A helical glutamate, its charge set right beside a stretch of hydrophobic side chains, was the most distinctive residue of this site on the head-tail connector protein from Enterobacteriaceae. The binder was a nanobody, numbered here sequentially along its chain. All structures and outcomes came from computer prediction, and none was measured.

Target sequence: MITVSLDEVKNHLRIDHDIFDNDLTLKLQAAEARVLAHCQGTDFNKLNDQEILLIKAAMLNLIGFMDRVRAGEERDDKNYLPPSVHQLLMPFRTPGII

Starting nanobody: QVQLQESGGGLVQAGGSLRLSCAASGRTDSLKRMGWFRKAPGKEREFVAAISLIFNIEYYADSVKGRFAFSRDNAKNTVYLQMNSLKPEDTAVYYCVATENVYGFLKLPEGWDYWGQGTQVTVSS

A model of the two together, with the target as the first chain:
């Protein structure tokens, strides 16, 4: 079972306060939607421990990217999935047959 | 094709606690989120809390943060809302909600496909 808590996101971003909780919550919702769209066809009930860690790392890294872009630390290429997130999710990309 | 059954409402004094339950039945394997809305007399339906069923991400309205908490029983397809430190302002009919869709806005009623019939929570001052 995958768990991504607001506290874990804050620890990942080294935040020790609640000031950005509403913003982080929106980023969590957006990251959830983005990762699930990428991982279509994945049976999340059958993930092994390594697969759980890859998806969790992808969620945390994607939220970190969204936060850095809003803060102005990453000024390029906000229009596509960060390479590190994309690489973590590559094993889970099983789109339907067109 | 999903049915939601709430329970656990009642009358409690301010500062007290209640635990709401929502059991989902039917085709529940496609659900992505479950949550709670509430409606007080004379007010619009208000988002209370939600949980992502895949990532176990918990979302809370600001007015309930630190007082309300989710838990789950996956074997029973049931979510729980523990409500502590209840205030008279928490008096409302509480609706369990669920959706198969992660693209809707959590805080809008239109983001949710399935609604229970509601359970009354009354907090006396």
């Amino acid at each position: 079972m995958i768990t991504v808590s607001l506290d874990e996101v804050k620890n990942h971003l080294r935040i020790d306060h609640d000031i950005f909780d509403n913003d982080l919550t929106l980023k969590l919702q957006a990251a959830e939607a983005r990762v699930l769209a990428h991982c279509q066809g994945t049976d999340f009930n059958k993930l092994n421990d390594q697969e759980i860690l890859l998806i969790k790392a992808a969620m945390l890294n994607l939220i970190g990217f969204m936060d850095r872009v809003r803060a102005g630390e990453e000024r390029d290429d906000k229009n596509y999935l960060p390479p590190s997130v994309h690489q973590l999710l590559m094993p889970f990309r099983t789109p339907g047959i067109i | 094709q999903v049915q939601l059954q709430e329970s656990g409402g009642g009358l409690v004094q301010a500062g007290g606690s209640l635990r709401l339950s929502c059991a989902a039945s039917g085709r529940t394997d496609s659900l992505k989120r479950m949550g709670w809305f509430r409606k007080a007399p004379g007010k619009e339906r208000e988002f209370v809390a939600a949980i992502s069923l895949i990532f176990n991400i918990e979302y809370y309205a600001d007015s309930v943060k630190g007082r309300f908490a989710f838990s789950r029983d996956n074997a029973k397809n049931t979510v729980y809302l523990q409500m502590n430190s209840l205030k008279p302002e928490d008096t409302a009919v509480y609706y369990c909600v669920a959706t198969e869709n992660v693209y809707g806005f959590l805080k809008l009623p239109e983001g949710w496909d399935y609604w229970g019939q509601g359970t009354q929570v009354t907090v006396s001052s």

The glutamate was target E32, met by binder R33 of CDR1 and S52 of CDR2. Further along CDR2, binder F55 lay among target I2, E32, V35, L36, I55 and M59, while CDR3 touched target Q29, E32, A33 and L36. This nanobody was the first working design, and every substitution below is in the binder.

The mutant with S52Y and Y59N ranked worse. S52 had hydrogen-bonded to target E32, and Y59 had rested on target T25 and Q29. A bulky ring may have crowded the glutamate while asparagine covered less of the helix, but the mutant could not be placed reliably enough to tell.

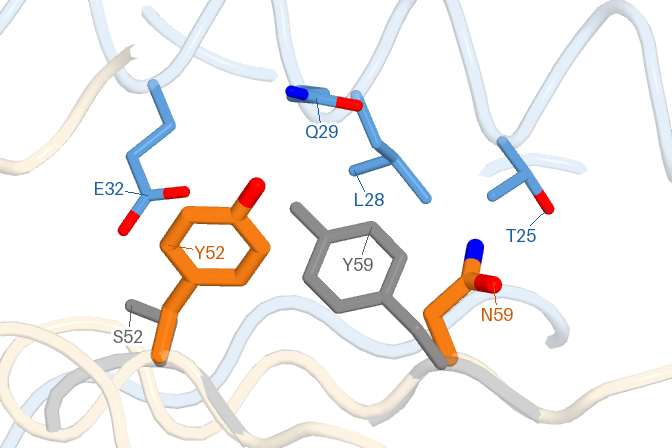
S52Y and Y59N overlaid on the earlier pose near target T25, L28, Q29 and E32, with old side chains gray, new ones orange and target residues blue. The close-ups each come from a single predicted structure, whose polar contacts are dashed; only those that persist from model to model count as bonds in the text.

Combining R33Y, S52K and I57P gave a far poorer predicted binder, with no dependable pose. Target E32 lost its salt-bridging arginine and its serine partner, and lysine evidently did not rescue the combination. Proline, replacing an isoleucine that lay against target V4 and L28, may also have distorted CDR2.

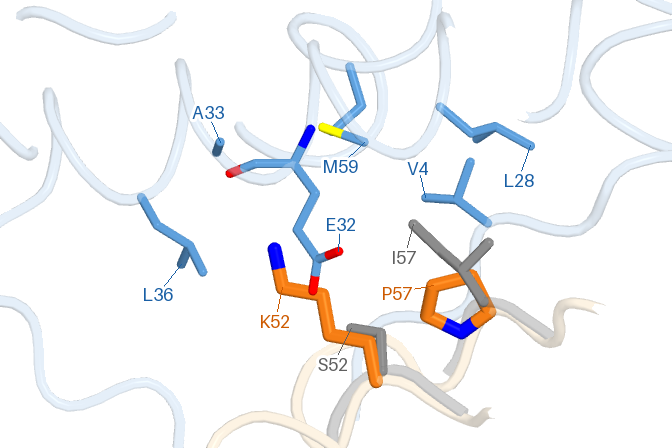
I57P and S52K overlaid on the earlier pose near target V4, L28, E32 and L36.

With I54M and Y103D, the ranking was essentially unchanged. Methionine covered target L36 and F44 as isoleucine had, and binder F55 now reached F44 too. In CDR3, aspartate gave up the tyrosine's contact with target A33, which suggested that this contact mattered little. The working design stayed as it was.

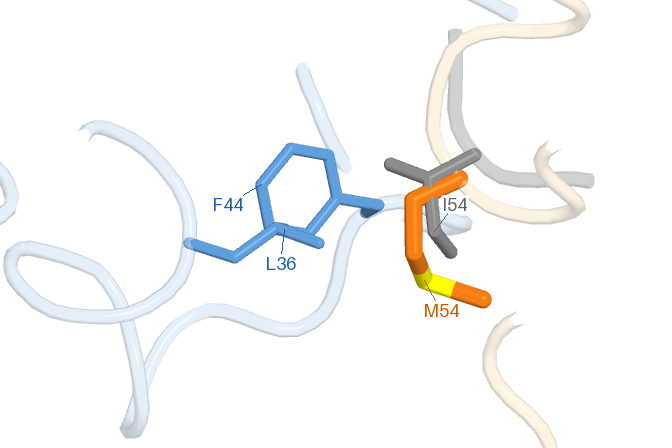
I54M beside target L36 and F44.

F55K with Y59M was predicted to destabilize the complex greatly. The new geometry was uncertain, but lysine would bring a charge into the largely hydrophobic patch that F55 had filled, and methionine would remove the flat ring from target T25 and Q29.

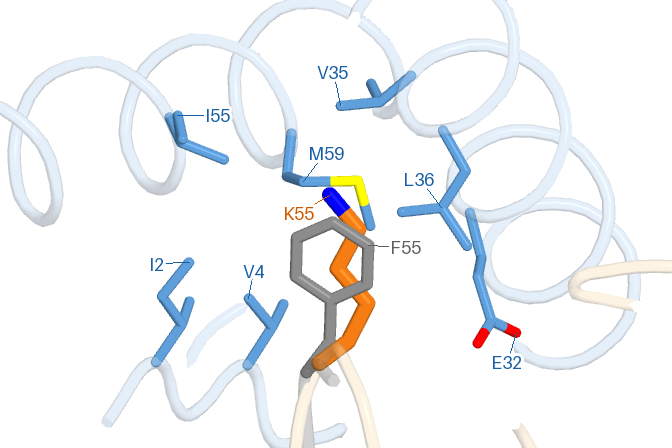
F55K overlaid on the earlier pose among target I2, V35, L36, I55 and M59.

R33H and N56V together ranked worse and left the pose unresolved. Histidine, shorter than arginine and mostly neutral, probably could not sustain the salt bridge to target E32. Valine lacked the polar side chain of N56, which had lain along target M1 and T3 and hydrogen-bonded to the I2 backbone.

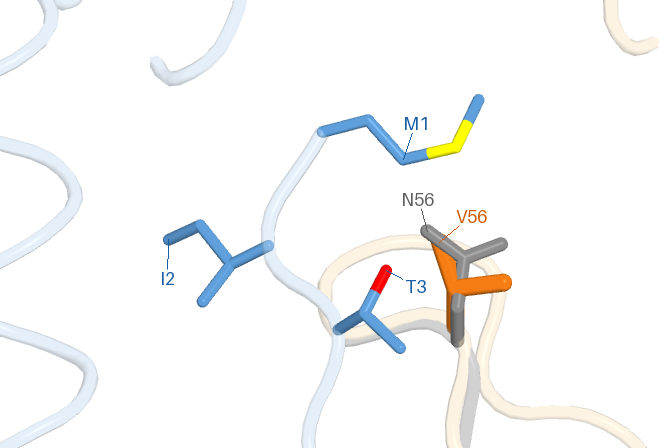
N56V beside target M1, I2 and T3.

A far poorer predicted binder came from I54L with L106N. I54 had touched target L36 and F44, and L106 in CDR3 had touched target Q29. Leucine kept the hydrophobic character of position 54, whereas asparagine made 106 polar. With no trustworthy pose, the contacts did not explain so large a drop.

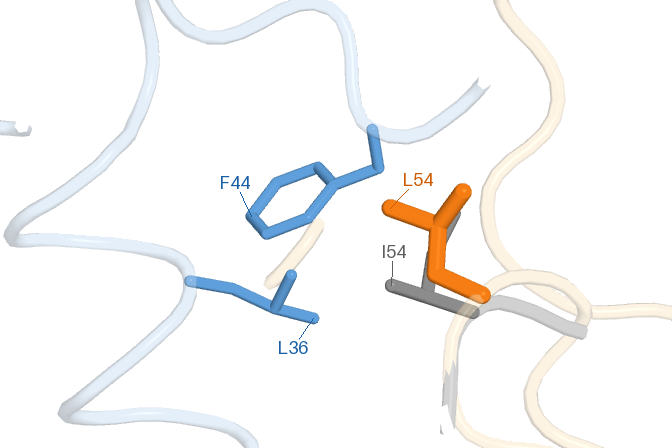
I54L beside target L36 and F44.

The triple mutant S52H, F55I and N56W ranked far worse and had no settled placement. It replaced the serine bonded to target E32, shrank the side chain in the hydrophobic patch, and set a large ring against the target's N-terminus. Any of these could have been responsible.

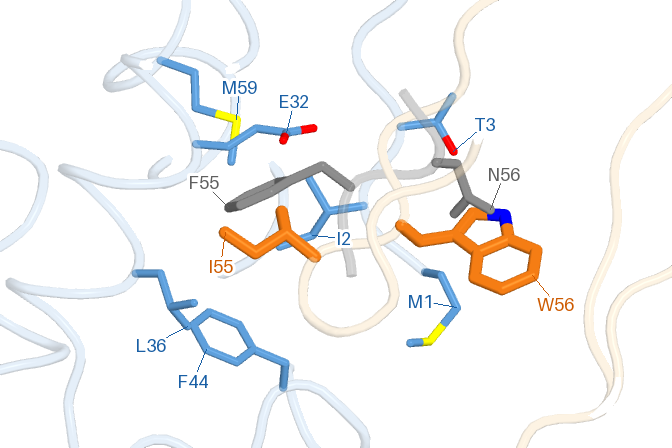
F55I and N56W near target M1, I2, T3, L36 and M59.

F55D plus V102I was predicted to be strongly destabilizing. No reliable pose emerged, but aspartate would put a negative charge among hydrophobic residues and close to target E32. Isoleucine also added bulk in CDR3, where V102 had fitted against target E32, A33 and L36.

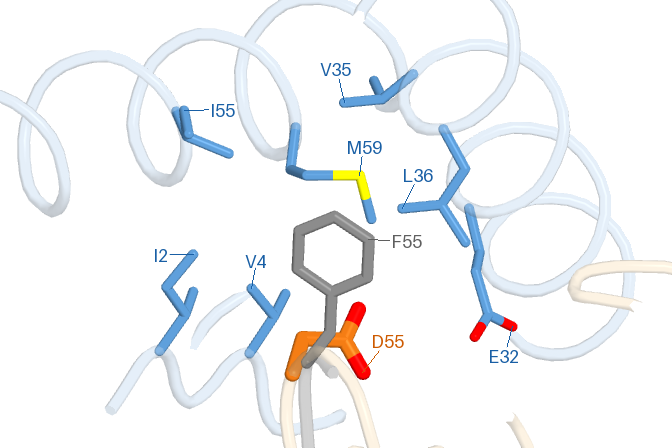
F55D overlaid on the earlier pose near target I2, E32, V35, L36 and M59.

Pairing F55Y with F105S also ranked far worse, again without a clear pose. Tyrosine's hydroxyl may have been hard to accommodate in the hydrophobic patch. F105 had only grazed target Q29, although serine could have altered the shape of CDR3.

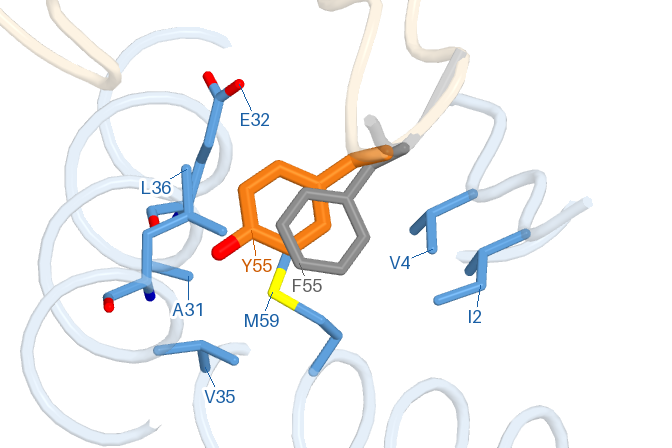
F55Y overlaid on the earlier pose near target V4, A31, V35, L36 and M59.

S52N, F55S and I57W made a much poorer predicted binder, whose position was uncertain. Serine at 55 would leave the hydrophobic patch mostly uncovered. Meanwhile, larger side chains had to fit where S52 had met target E32 and I57 had met target V4 and L28.

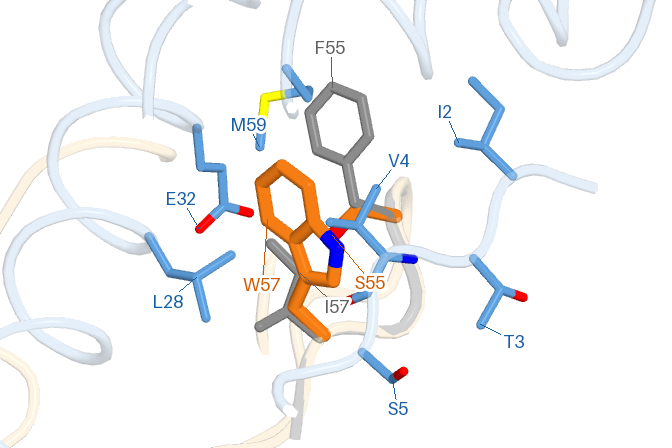
F55S and I57W overlaid on the earlier pose near target I2, V4, L28, E32 and M59.

The mutant carrying Y59W and L106F ranked worse. Both original residues had leaned on target Q29, and Y59 on T25 as well. Larger rings may have crowded that face of the helix, though the model was too uncertain to show it.

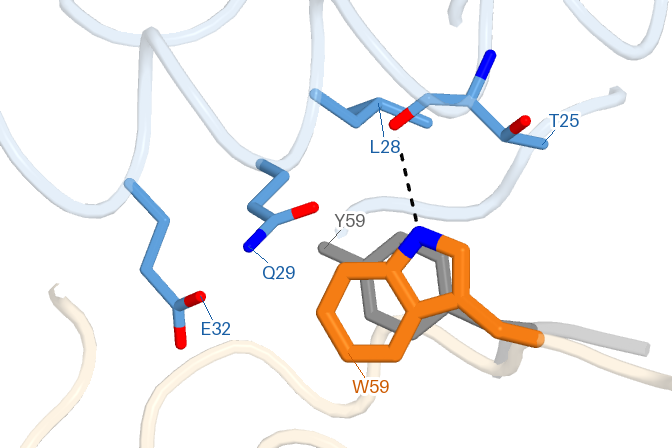
Y59W beside target T25, L28, Q29 and E32.

R33T with F105L was predicted to destabilize the complex, and no firm pose was found. Threonine could not form a salt bridge with target E32. That seemed a likelier cause than the change to F105, which had scarcely reached target Q29.

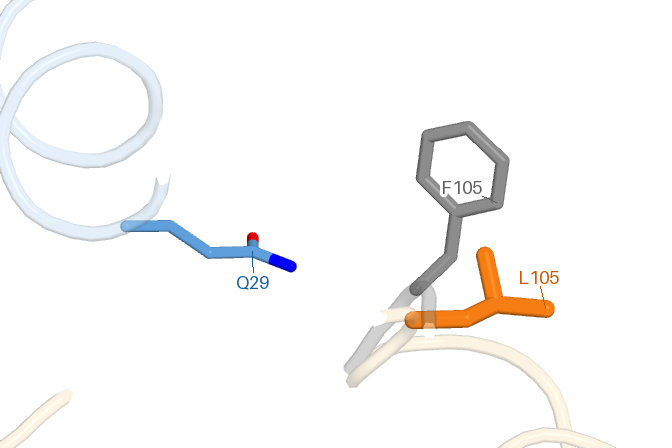
F105L overlaid on the earlier pose beside target Q29.

F55I with L106V ranked better and became the working design. Binder I55 kept target I2, L36 and M59 but released E32, V35 and I55, and its backbone hydrogen bond moved from target V4 to T3. Binder N56 exchanged its bond to target I2 for a backbone pairing with V4, while binder I57 shifted from V4 to E32. In CDR3, V106 stayed against target Q29 and added a backbone hydrogen bond to it, and K107 bonded to target N22.

The smaller side chains apparently let both loops settle differently. F55I had fared badly alongside S52H and N56W, so its value seemed to depend on the substitutions accompanying it.

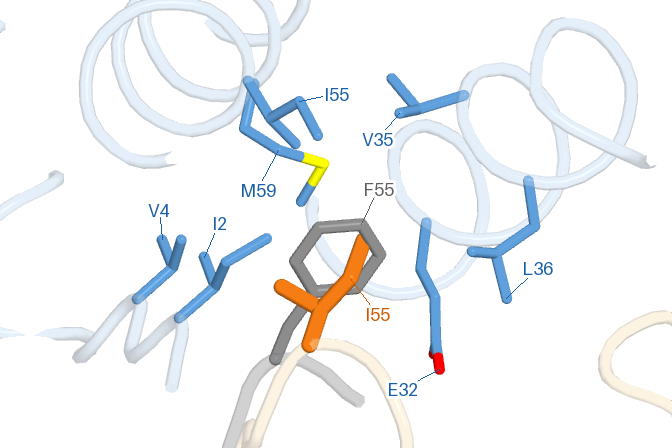
F55I among target I2, V4, E32, V35, L36, I55 and M59.

On this new background, I54G and I57P ranked far worse, with no credible pose. Glycine removed the side chain covering target L36 and F44, and proline replaced the one against target L28 and E32. Lost hydrophobic contact and a disturbed CDR2 backbone were both plausible causes.

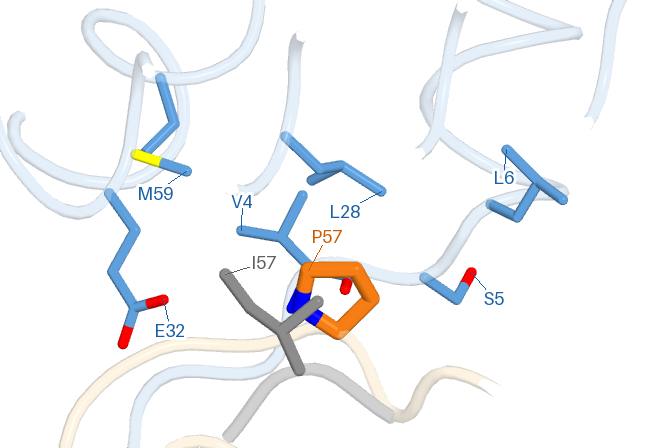
I57P overlaid on the earlier pose near target V4, L6, L28 and E32.

N56H with Y103H was predicted to stabilize the complex, and both were carried forward. H56 still lay along target M1 and T3. It lost the asparagine's hydrogen bond to T3, but now paired its backbone with target I2 as well as V4. H103 only brushed target A33, so the fuller backbone pairing was the likelier source of the gain, though neither substitution was tested alone.

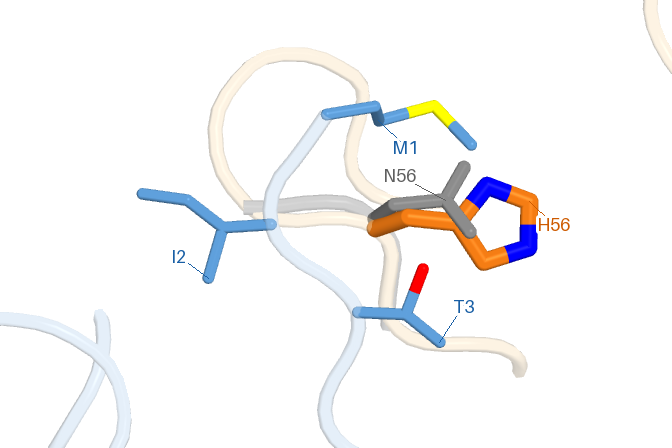
N56H beside target M1, I2 and T3.

G104E, F105N and K107F produced a better predicted binder and joined the working design. E104, like the glycine, hardly touched target Q29. N105 gave up most of the contact that F105 had by then made with target L26. F107, however, lay against target T25 and L26, whereas the lysine had been just skimming N22. The new ring may have taken over covering that leucine, but its contribution was not isolated.

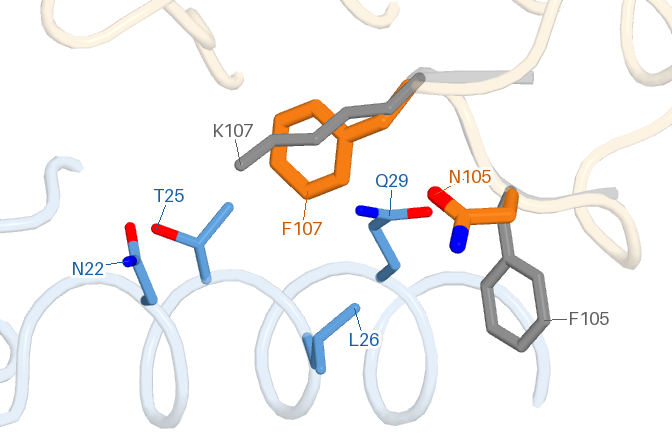
K107F and F105N near target N22, T25, L26 and Q29.

This was the best design overall, carrying F55I, N56H, Y103H, G104E, F105N, L106V and K107F. It ranked far better than the start, with a moderately confident predicted interface that also included a salt bridge from framework K65 to target D21.

Final nanobody: QVQLQESGGGLVQAGGSLRLSCAASGRTDSLKRMGWFRKAPGKEREFVAAISLIIHIEYYADSVKGRFAFSRDNAKNTVYLQMNSLKPEDTAVYYCVATENVHENVFLPEGWDYWGQGTQVTVSS

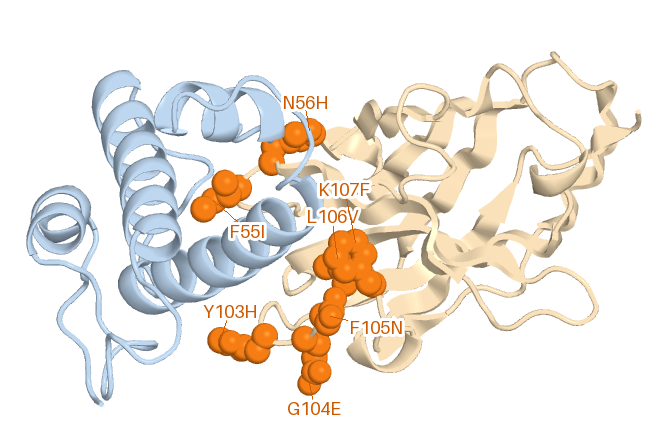
The whole final complex, with the target pale blue, the binder pale orange and side chains that differ from the start as orange spheres.

Because substitutions always came in groups, the preferences at single positions remained inferences. The predictions favored keeping binder R33 and S52 on target E32, since every mutant that replaced either ranked lower. They favored hydrophobic side chains across target I2, L28, L36, F44 and M59: isoleucine or methionine at binder 54, isoleucine or phenylalanine at 55, and isoleucine at 57. Histidine at 56 suited backbone pairing with the target's N-terminus. Along the helix, they favored Y59, compact valines at 102 and 106, and a phenylalanine at 107 over target T25 and L26, while 103 to 105 accepted polar residues. They disfavored designs with charged or hydroxyl-bearing side chains at 55, glycine at 54, proline at 57, or anything larger than serine at 52.